Biochemist: The target is a Bacillaceae nucleotidyltransferase, possibly just one domain of it, and the site combines helical surface with a neighbouring loop. Our binder is an antibody Fv.

Target sequence: MRDAPELKRIREEAKQVLLEGPDLWSESVIREKRYFITDLLEDFIGCSSRDEGIFIAGSLAERTGDFILRTNKCWSGSSKWLLRALKRHDPTIAGQFSDAFDRYYRNGEKESVIQLVDEAMVPHGGRLFEGFSIGKDT

Starting binder: VH: EVQLLESGPGLVKPSQTLSLTCTVSGGSISSDLDLWSWIRQHPGKGLEWIGYIDSTGRTDYNPSLKSRVAMSVDTSKNQFSLTLSSVTAADTAVYYCARGEGGGYWFDIWGQGTLVTVSS VL: DIQMTQSPSSLSASVGDRVTIACRASQSITLYLNWYQQKPGKAPKLLIYATSYLQSGVPSRFSGSGSGTDFTLTISSVRPEDFATYFCQQFYSLPLTFGQGTKVDIK

Predicted structure:
Amino acid sequence: MRDAPELKRIREEAKQVLLEGPDLWSESVIREKRYFITDLLEDFIGCSSRDEGIFIAGSLAERTGDFILRTNKCWSGSSKWLLRALKRHDPTIAGQFSDAFDRYYRNGEKESVIQLVDEAMVPHGGRLFEGFSIGKDT
Amino acid sequence: EVQLLESGPGLVKPSQTLSLTCTVSGGSISSDLDLWSWIRQHPGKGLEWIGYIDSTGRTDYNPSLKSRVAMSVDTSKNQFSLTLSSVTAADTAVYYCARGEGGGYWFDIWGQGTLVTVSS
Amino acid sequence: DIQMTQSPSSLSASVGDRVTIACRASQSITLYLNWYQQKPGKAPKLLIYATSYLQSGVPSRFSGSGSGTDFTLTISSVRPEDFATYFCQQFYSLPLTFGQGTKVDIK
């Protein structure tokens, strides 16, 4: 250990960054995320193949969860860390997430997933009727 | 601060083309995020959405009017425009231009409206 | 097209009354509903977007609720400046459609 006071300072700075949360997405980034989520949601709604629907639902869960967290200035995560981040943000939303996707995976019920995705997006403009240029980097 | 103002003839004869222009002030039409809309209100009836246009000229129109309507944008003049061809008395209405902020489909800023009467 | 039906078509209220206006969609629109206020000779003014979100500058006595097909605009204690016509508007699908309006008169 070179310097205990220097390490203490680094740990305090890291704590402050975690407490402050990430920068909010710009409106342009939000529109791009709405584009991709809308595309997935419309595929999910129109999908008649259960196997394809299962894969689409997985992508919807991750993108919608990330959208909720980042539009609320919260750090996101992947896999189990996404759920833990949602619980830290709002346990009611996290419960809605688990319930909606469980209903789909067990019973093929799409309505709770659709409602959840719409609830996440609607205050930020909701679904897009028209697409973005595919050439944007993100 | 952003303001919208409709301009154009208040009287149009049947079968002619109605033309309106919306001038944007206090802001820029060049943002690719905003949607610029025309909405009309018939006497004694509700509001009817006509269509929207973005800064690149991409449009969506109400299917009920699509065969007769065209919209355009002129970013250098900070204006967008509506034409409606083959008008009848049924097209008599107050015409509003409106903004959908950030690509939202709610109209947060409206022009004052202009009455267009279709009469011989 | 999604049909939006408002009820009542008109109502009378005294200052201080609680006013409730209903909007029904012909199919589920989840939460994709806006509310506007229009005074005679004026353009509509956005009050509430996305069912329940208050537009900047709108007094907190206005609130919106609902989901699916049934939505409500509430004025908790009506004031003289609230006597106007109110419209709902769906943005679930194109074409964007409005309700026929509800007129709120002073009595």

Structural biologist: All structures and binding effects here are computed, not measured. Numbering runs sequentially along each chain. Binder residues are labelled heavy or light, and the rest belong to the target. Each mutant is compared with the reference, the best design so far.

Biochemist: Do heavy D32T, heavy Y105S and light Y53S make a weaker binder?

Structural biologist: Yes, a far weaker one is predicted, with no reliable pose. In the reference, heavy Y105 rests on F129 and hydrogen-bonds to its backbone, light Y53 lies against P123, and heavy D32 has no steady contact. Removing two rings may cost too much packing.

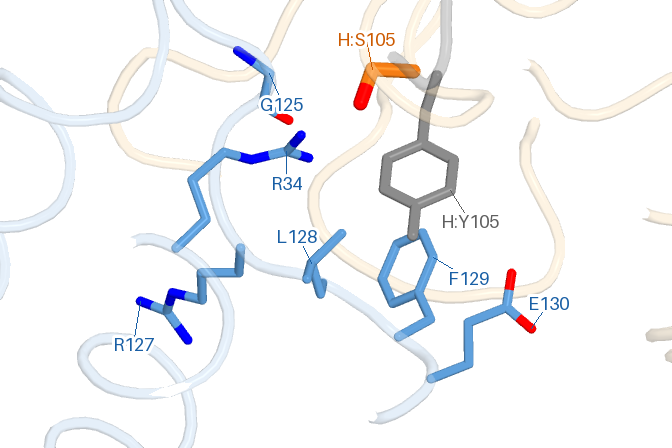
Heavy Y105S overlaid on the reference pose near R127 and F129, with the old side chain gray, the new orange and target residues blue. The close-ups each come from a single predicted structure, whose polar contacts are dashed; the text counts only contacts that most of the models share.

Biochemist: If we make light Y32F, Y49I and F91L, do we lose affinity?

Structural biologist: Yes, predicted affinity falls sharply, and the placement becomes uncertain. Light Y32 normally hydrogen-bonds to D118 and the R127 backbone, while light Y49 covers P123 and light F91 meets V122. A hydroxyl and two rings go together, so no single swap takes the blame.

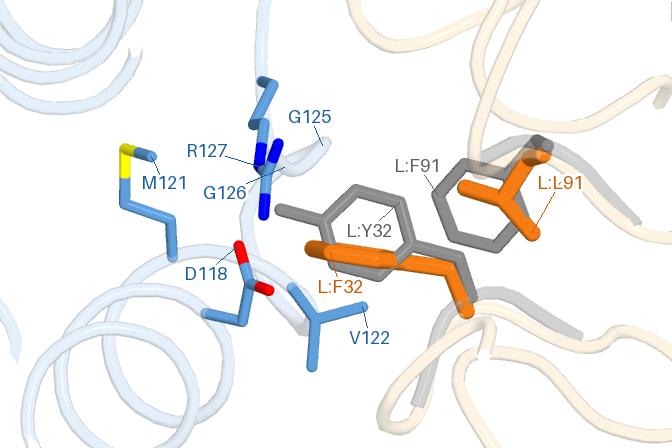
Light Y32F and F91L overlaid on the reference pose near D118, V122 and R127.

Biochemist: What happens to affinity with heavy L33G, R58Q and G104A?

Structural biologist: Predicted affinity rises, and this becomes the reference. In CDR-H1, heavy G33 only grazes R31, where leucine lay against E27, S28 and R31. Heavy Q58 brushes G131 and F132, and heavy A104 gives up a faint contact with G125. Those changes hardly explain a gain. However, heavy D32 now forms a salt bridge with R31, so perhaps glycine lets the loop settle differently.

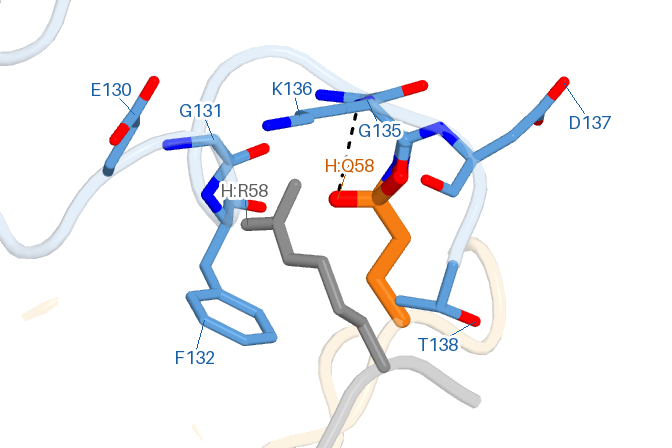
Heavy R58Q near E130, G131 and F132.

Biochemist: After heavy D32G and light L94N, does the binder attach better?

Structural biologist: No, far less well in the prediction, which yields no convincing complex. Glycine cannot keep the salt bridge of heavy D32 to R31, and polar asparagine probably suits the F129 ring less than light L94 does. Either could matter.

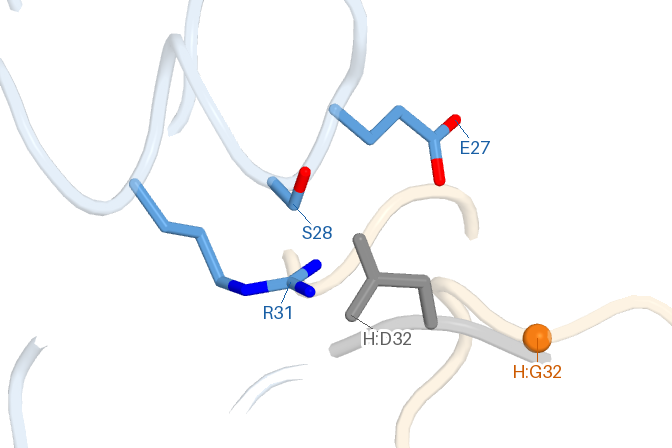
Heavy D32G near E27, S28 and R31.

Biochemist: What is the expected effect of light Y53W and L94M?

Structural biologist: They are expected to diminish binding greatly, leaving the pose unresolved. Light Y53 sits on P123 and light L94 on F129. Both replacements can make hydrophobic contacts, so shape may be the trouble: tryptophan is bulkier and methionine more flexible.

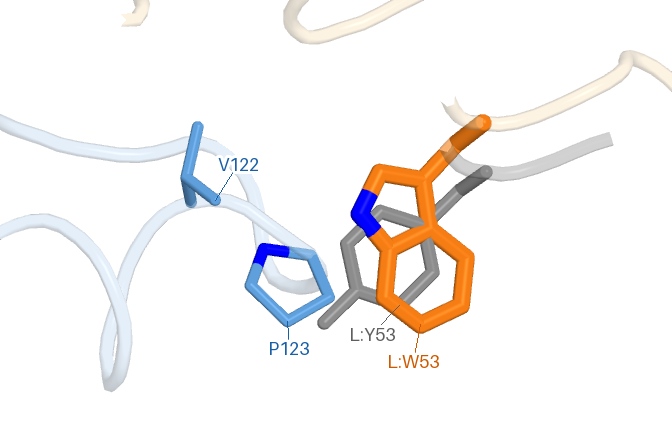
Light Y53W beside V122 and P123.

Biochemist: Rate heavy Y52N with light Y49W and F91Q: helps, hurts or neutral?

Structural biologist: Hurts, by prediction. Heavy N52 loses the tyrosine's contact with F132, and light Q91 merely skims G125 and F129 instead of resting on V122. Light W49 does gain packing against V122 and P123. The binder shifts, adding hydrogen bonds to S133, but light Y53 leaves P123 and light L96 leaves F129. The gains apparently fail to repay the lost hydrophobic contact.

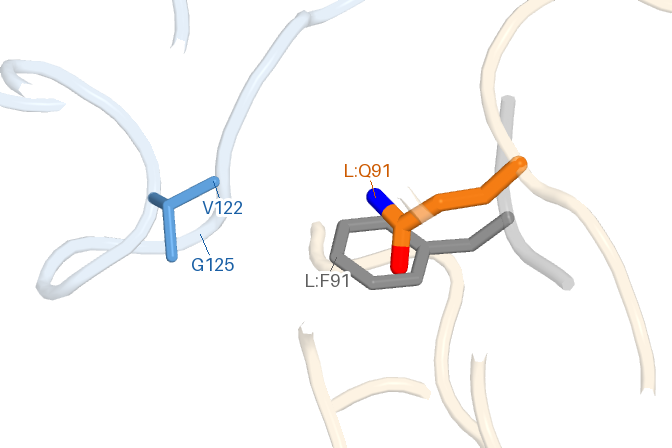
Light F91Q near V122 and G125.

Biochemist: Is the mutant with light Y53R, F91H and Y92W a weaker binder?

Structural biologist: Yes, much weaker as modelled, without a trustworthy pose. Light Y53 and F91 cover the nonpolar P123 and V122, which may suit arginine and histidine poorly. Light Y92 lies along R127 and hydrogen-bonds to it, an arrangement tryptophan might disturb.

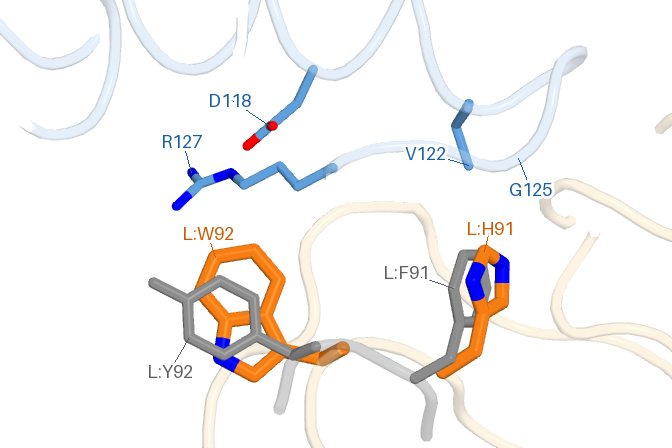
Light Y92W and F91H near V122 and R127.

Biochemist: Do we lose affinity with heavy Y105H plus light Y32F and L94A?

Structural biologist: Yes, the predicted loss is large, and no clear docking emerges. Heavy Y105 and light L94 both touch F129, so shrinking them together may leave that ring poorly covered. Light F32 also lacks the tyrosine's hydrogen-bonding hydroxyl, though its own effect remains unknown.

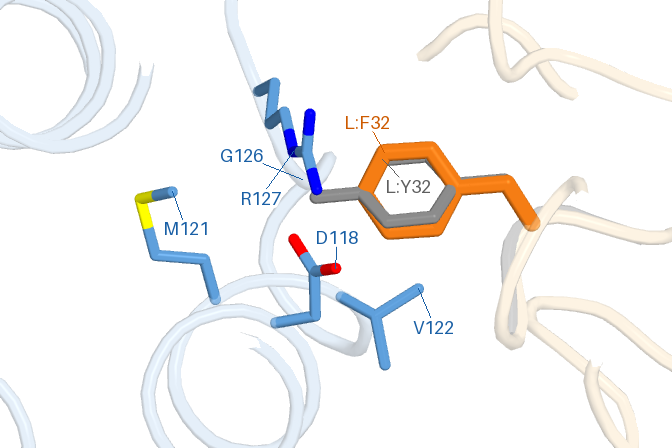
Light Y32F overlaid on the reference pose near D118, V122 and R127.

Biochemist: What happens to affinity when light L31K and L94P are introduced?

Structural biologist: Computed affinity falls. Light K31 keeps the leucine's contact with E119 but loses V122, and no salt bridge appears despite the opposite charges. Light P94 still meets F129. Heavy Y52 and light A50 gain some packing, but light T30 loses its hydrogen bond to D118. I suspect a poorer fit between CDR-L1 and the helix, though proline may contribute.

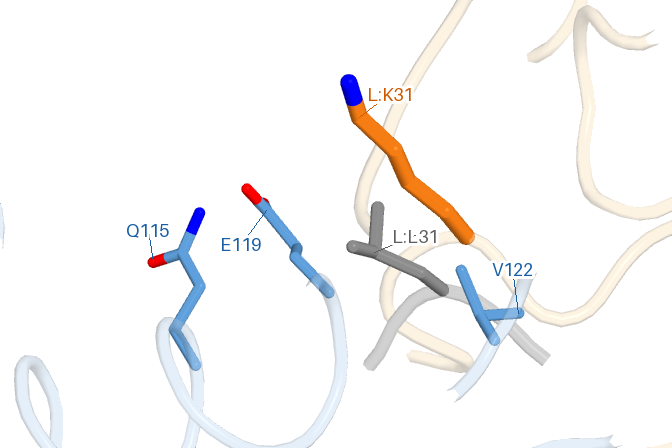
Light L31K near Q115, E119 and V122.

Biochemist: Does the binder attach better after light Y32L alone?

Structural biologist: Yes, it is predicted to attach better, and we carry this swap forward. Leucine keeps the packing against D118 and R127, while giving up both hydrogen bonds and the contacts with V122 and G126. The pose shifts: the backbones of heavy G102 and G103 now hydrogen-bond to R34, and heavy Y105 reaches R127. Light Y53, F91 and L96 lose their packing on P123, V122 and F129, respectively. The smaller side chain seems to allow a better overall seating, which phenylalanine, still a full ring, may not.

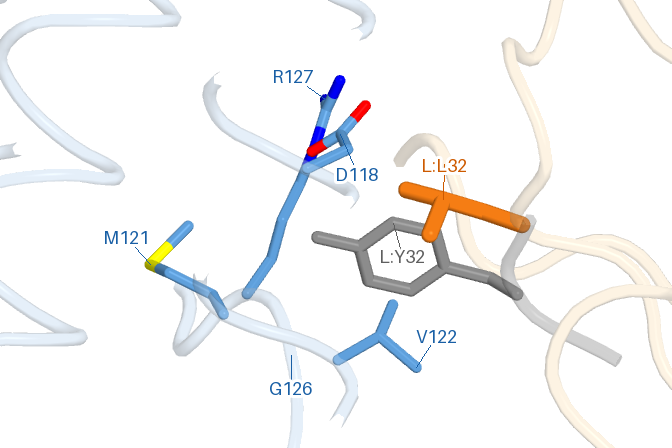
Light Y32L near D118, V122 and R127.

Biochemist: What effect is expected from heavy L35I and W106Y with light Q55H?

Structural biologist: Binding is expected to diminish severely, and the model cannot place the binder with confidence. In the reference, heavy L35 touches F132 and heavy W106 lies over G125, while light Q55 has no steady partner. Glycine leaves backbone exposed for a broad ring to cover, which tyrosine may do less well, but these swaps are not separated.

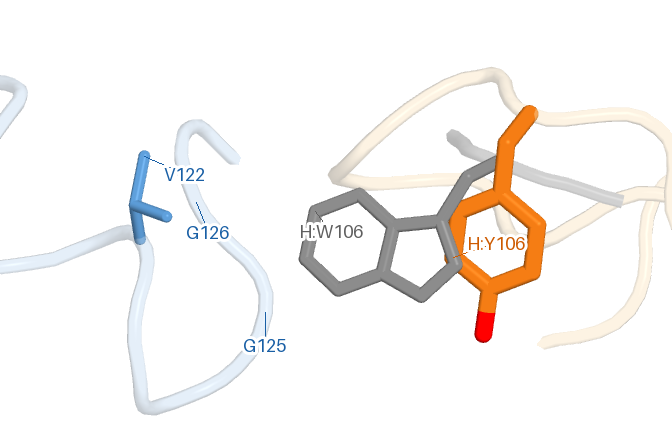
Heavy W106Y near V122, G125 and G126.

Biochemist: Heavy G100S with Y105N: helps, hurts or neutral?

Structural biologist: Helps, in the prediction, and this is the new reference. Heavy position 100 has no steady contact before or after. Heavy N105 trades the tyrosine's packing on R127, L128 and F129, and its bond to the F129 backbone, for hydrogen bonds to the backbone of G125 and R127. Heavy D32 loses a backbone bond to R31. Asparagine's short amide plausibly matches this loop, although heavy S100 could help by shaping CDR-H3. So the ring is dispensable here, even though serine and histidine appear in much poorer mutants.

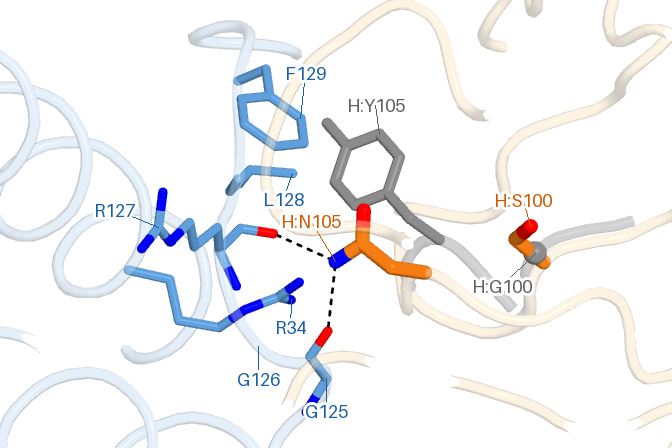
Heavy Y105N and G100S near G125, R127 and F129.

Biochemist: Does reverting with heavy Q58R make a weaker binder?

Structural biologist: Not weaker, just about equivalent as computed, so glutamine stays. This CDR-H2 swap exchanges packing on F132 for a hydrogen bond to S133, apparently an even trade. That hints that heavy R58Q is not what drives the earlier gain, although the background differs.

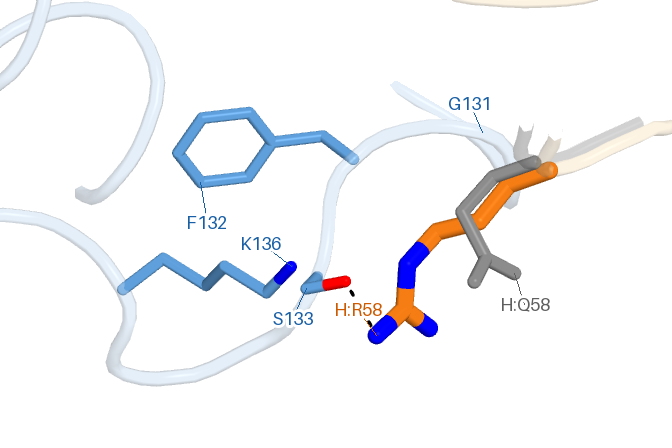
Heavy Q58R near F132 and S133.

Biochemist: If we make heavy D32R with light T30N and L94Y, do we lose affinity?

Structural biologist: Yes, predicted affinity drops steeply, with no dependable pose. Heavy R32 would replace the salt bridge to R31 with like charges. Light T30 fits against I114, Q115 and D118, hydrogen-bonding to the last, and asparagine may not copy that fit. Tyrosine at light 94 could crowd F129.

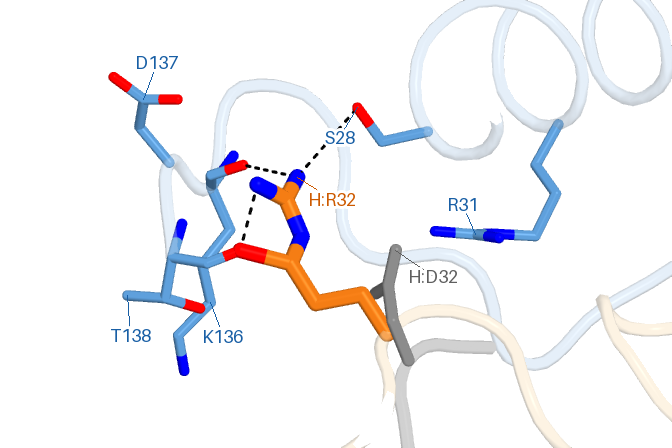
Heavy D32R near S28 and R31.

Biochemist: Which design comes out best overall?

Structural biologist: The one carrying heavy L33G, R58Q, G100S, G104A and Y105N with light Y32L. It is predicted to bind far better than the start, with a confidently modelled interface.

Final binder: VH: EVQLLESGPGLVKPSQTLSLTCTVSGGSISSDGDLWSWIRQHPGKGLEWIGYIDSTGQTDYNPSLKSRVAMSVDTSKNQFSLTLSSVTAADTAVYYCARSEGGANWFDIWGQGTLVTVSS VL: DIQMTQSPSSLSASVGDRVTIACRASQSITLLLNWYQQKPGKAPKLLIYATSYLQSGVPSRFSGSGSGTDFTLTISSVRPEDFATYFCQQFYSLPLTFGQGTKVDIK

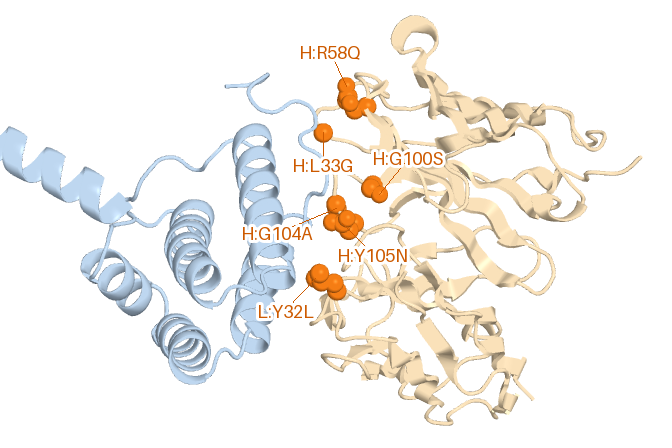
The whole final complex, with the target pale blue, the binder pale orange and side chains that differ from the start as orange spheres.

Biochemist: What does this target want from a binder?

Structural biologist: Along the helix, the predictions favor compact side chains: light T30 hydrogen-bonding to D118, light L31 against V122, and leucine rather than tyrosine at light 32, against D118 and R127. Light S28 and S67 add hydrogen bonds to E111 and Q115.

On the loop, they favor a small amide at heavy 105 to bond with the backbone, framed by heavy W106 over G125, light Y92 along R127 and light L94 on F129. The target's R31 pairs with acidic heavy D32, and R34 with the backbone of heavy G102 and G103. Heavy 58 accepts glutamine or arginine.

Avoid removing the acid at heavy 32, putting polar or charged residues at light 31, 53 or 91, or replacing light L94. Those warnings all come from combined swaps, so they mark risks rather than individual causes.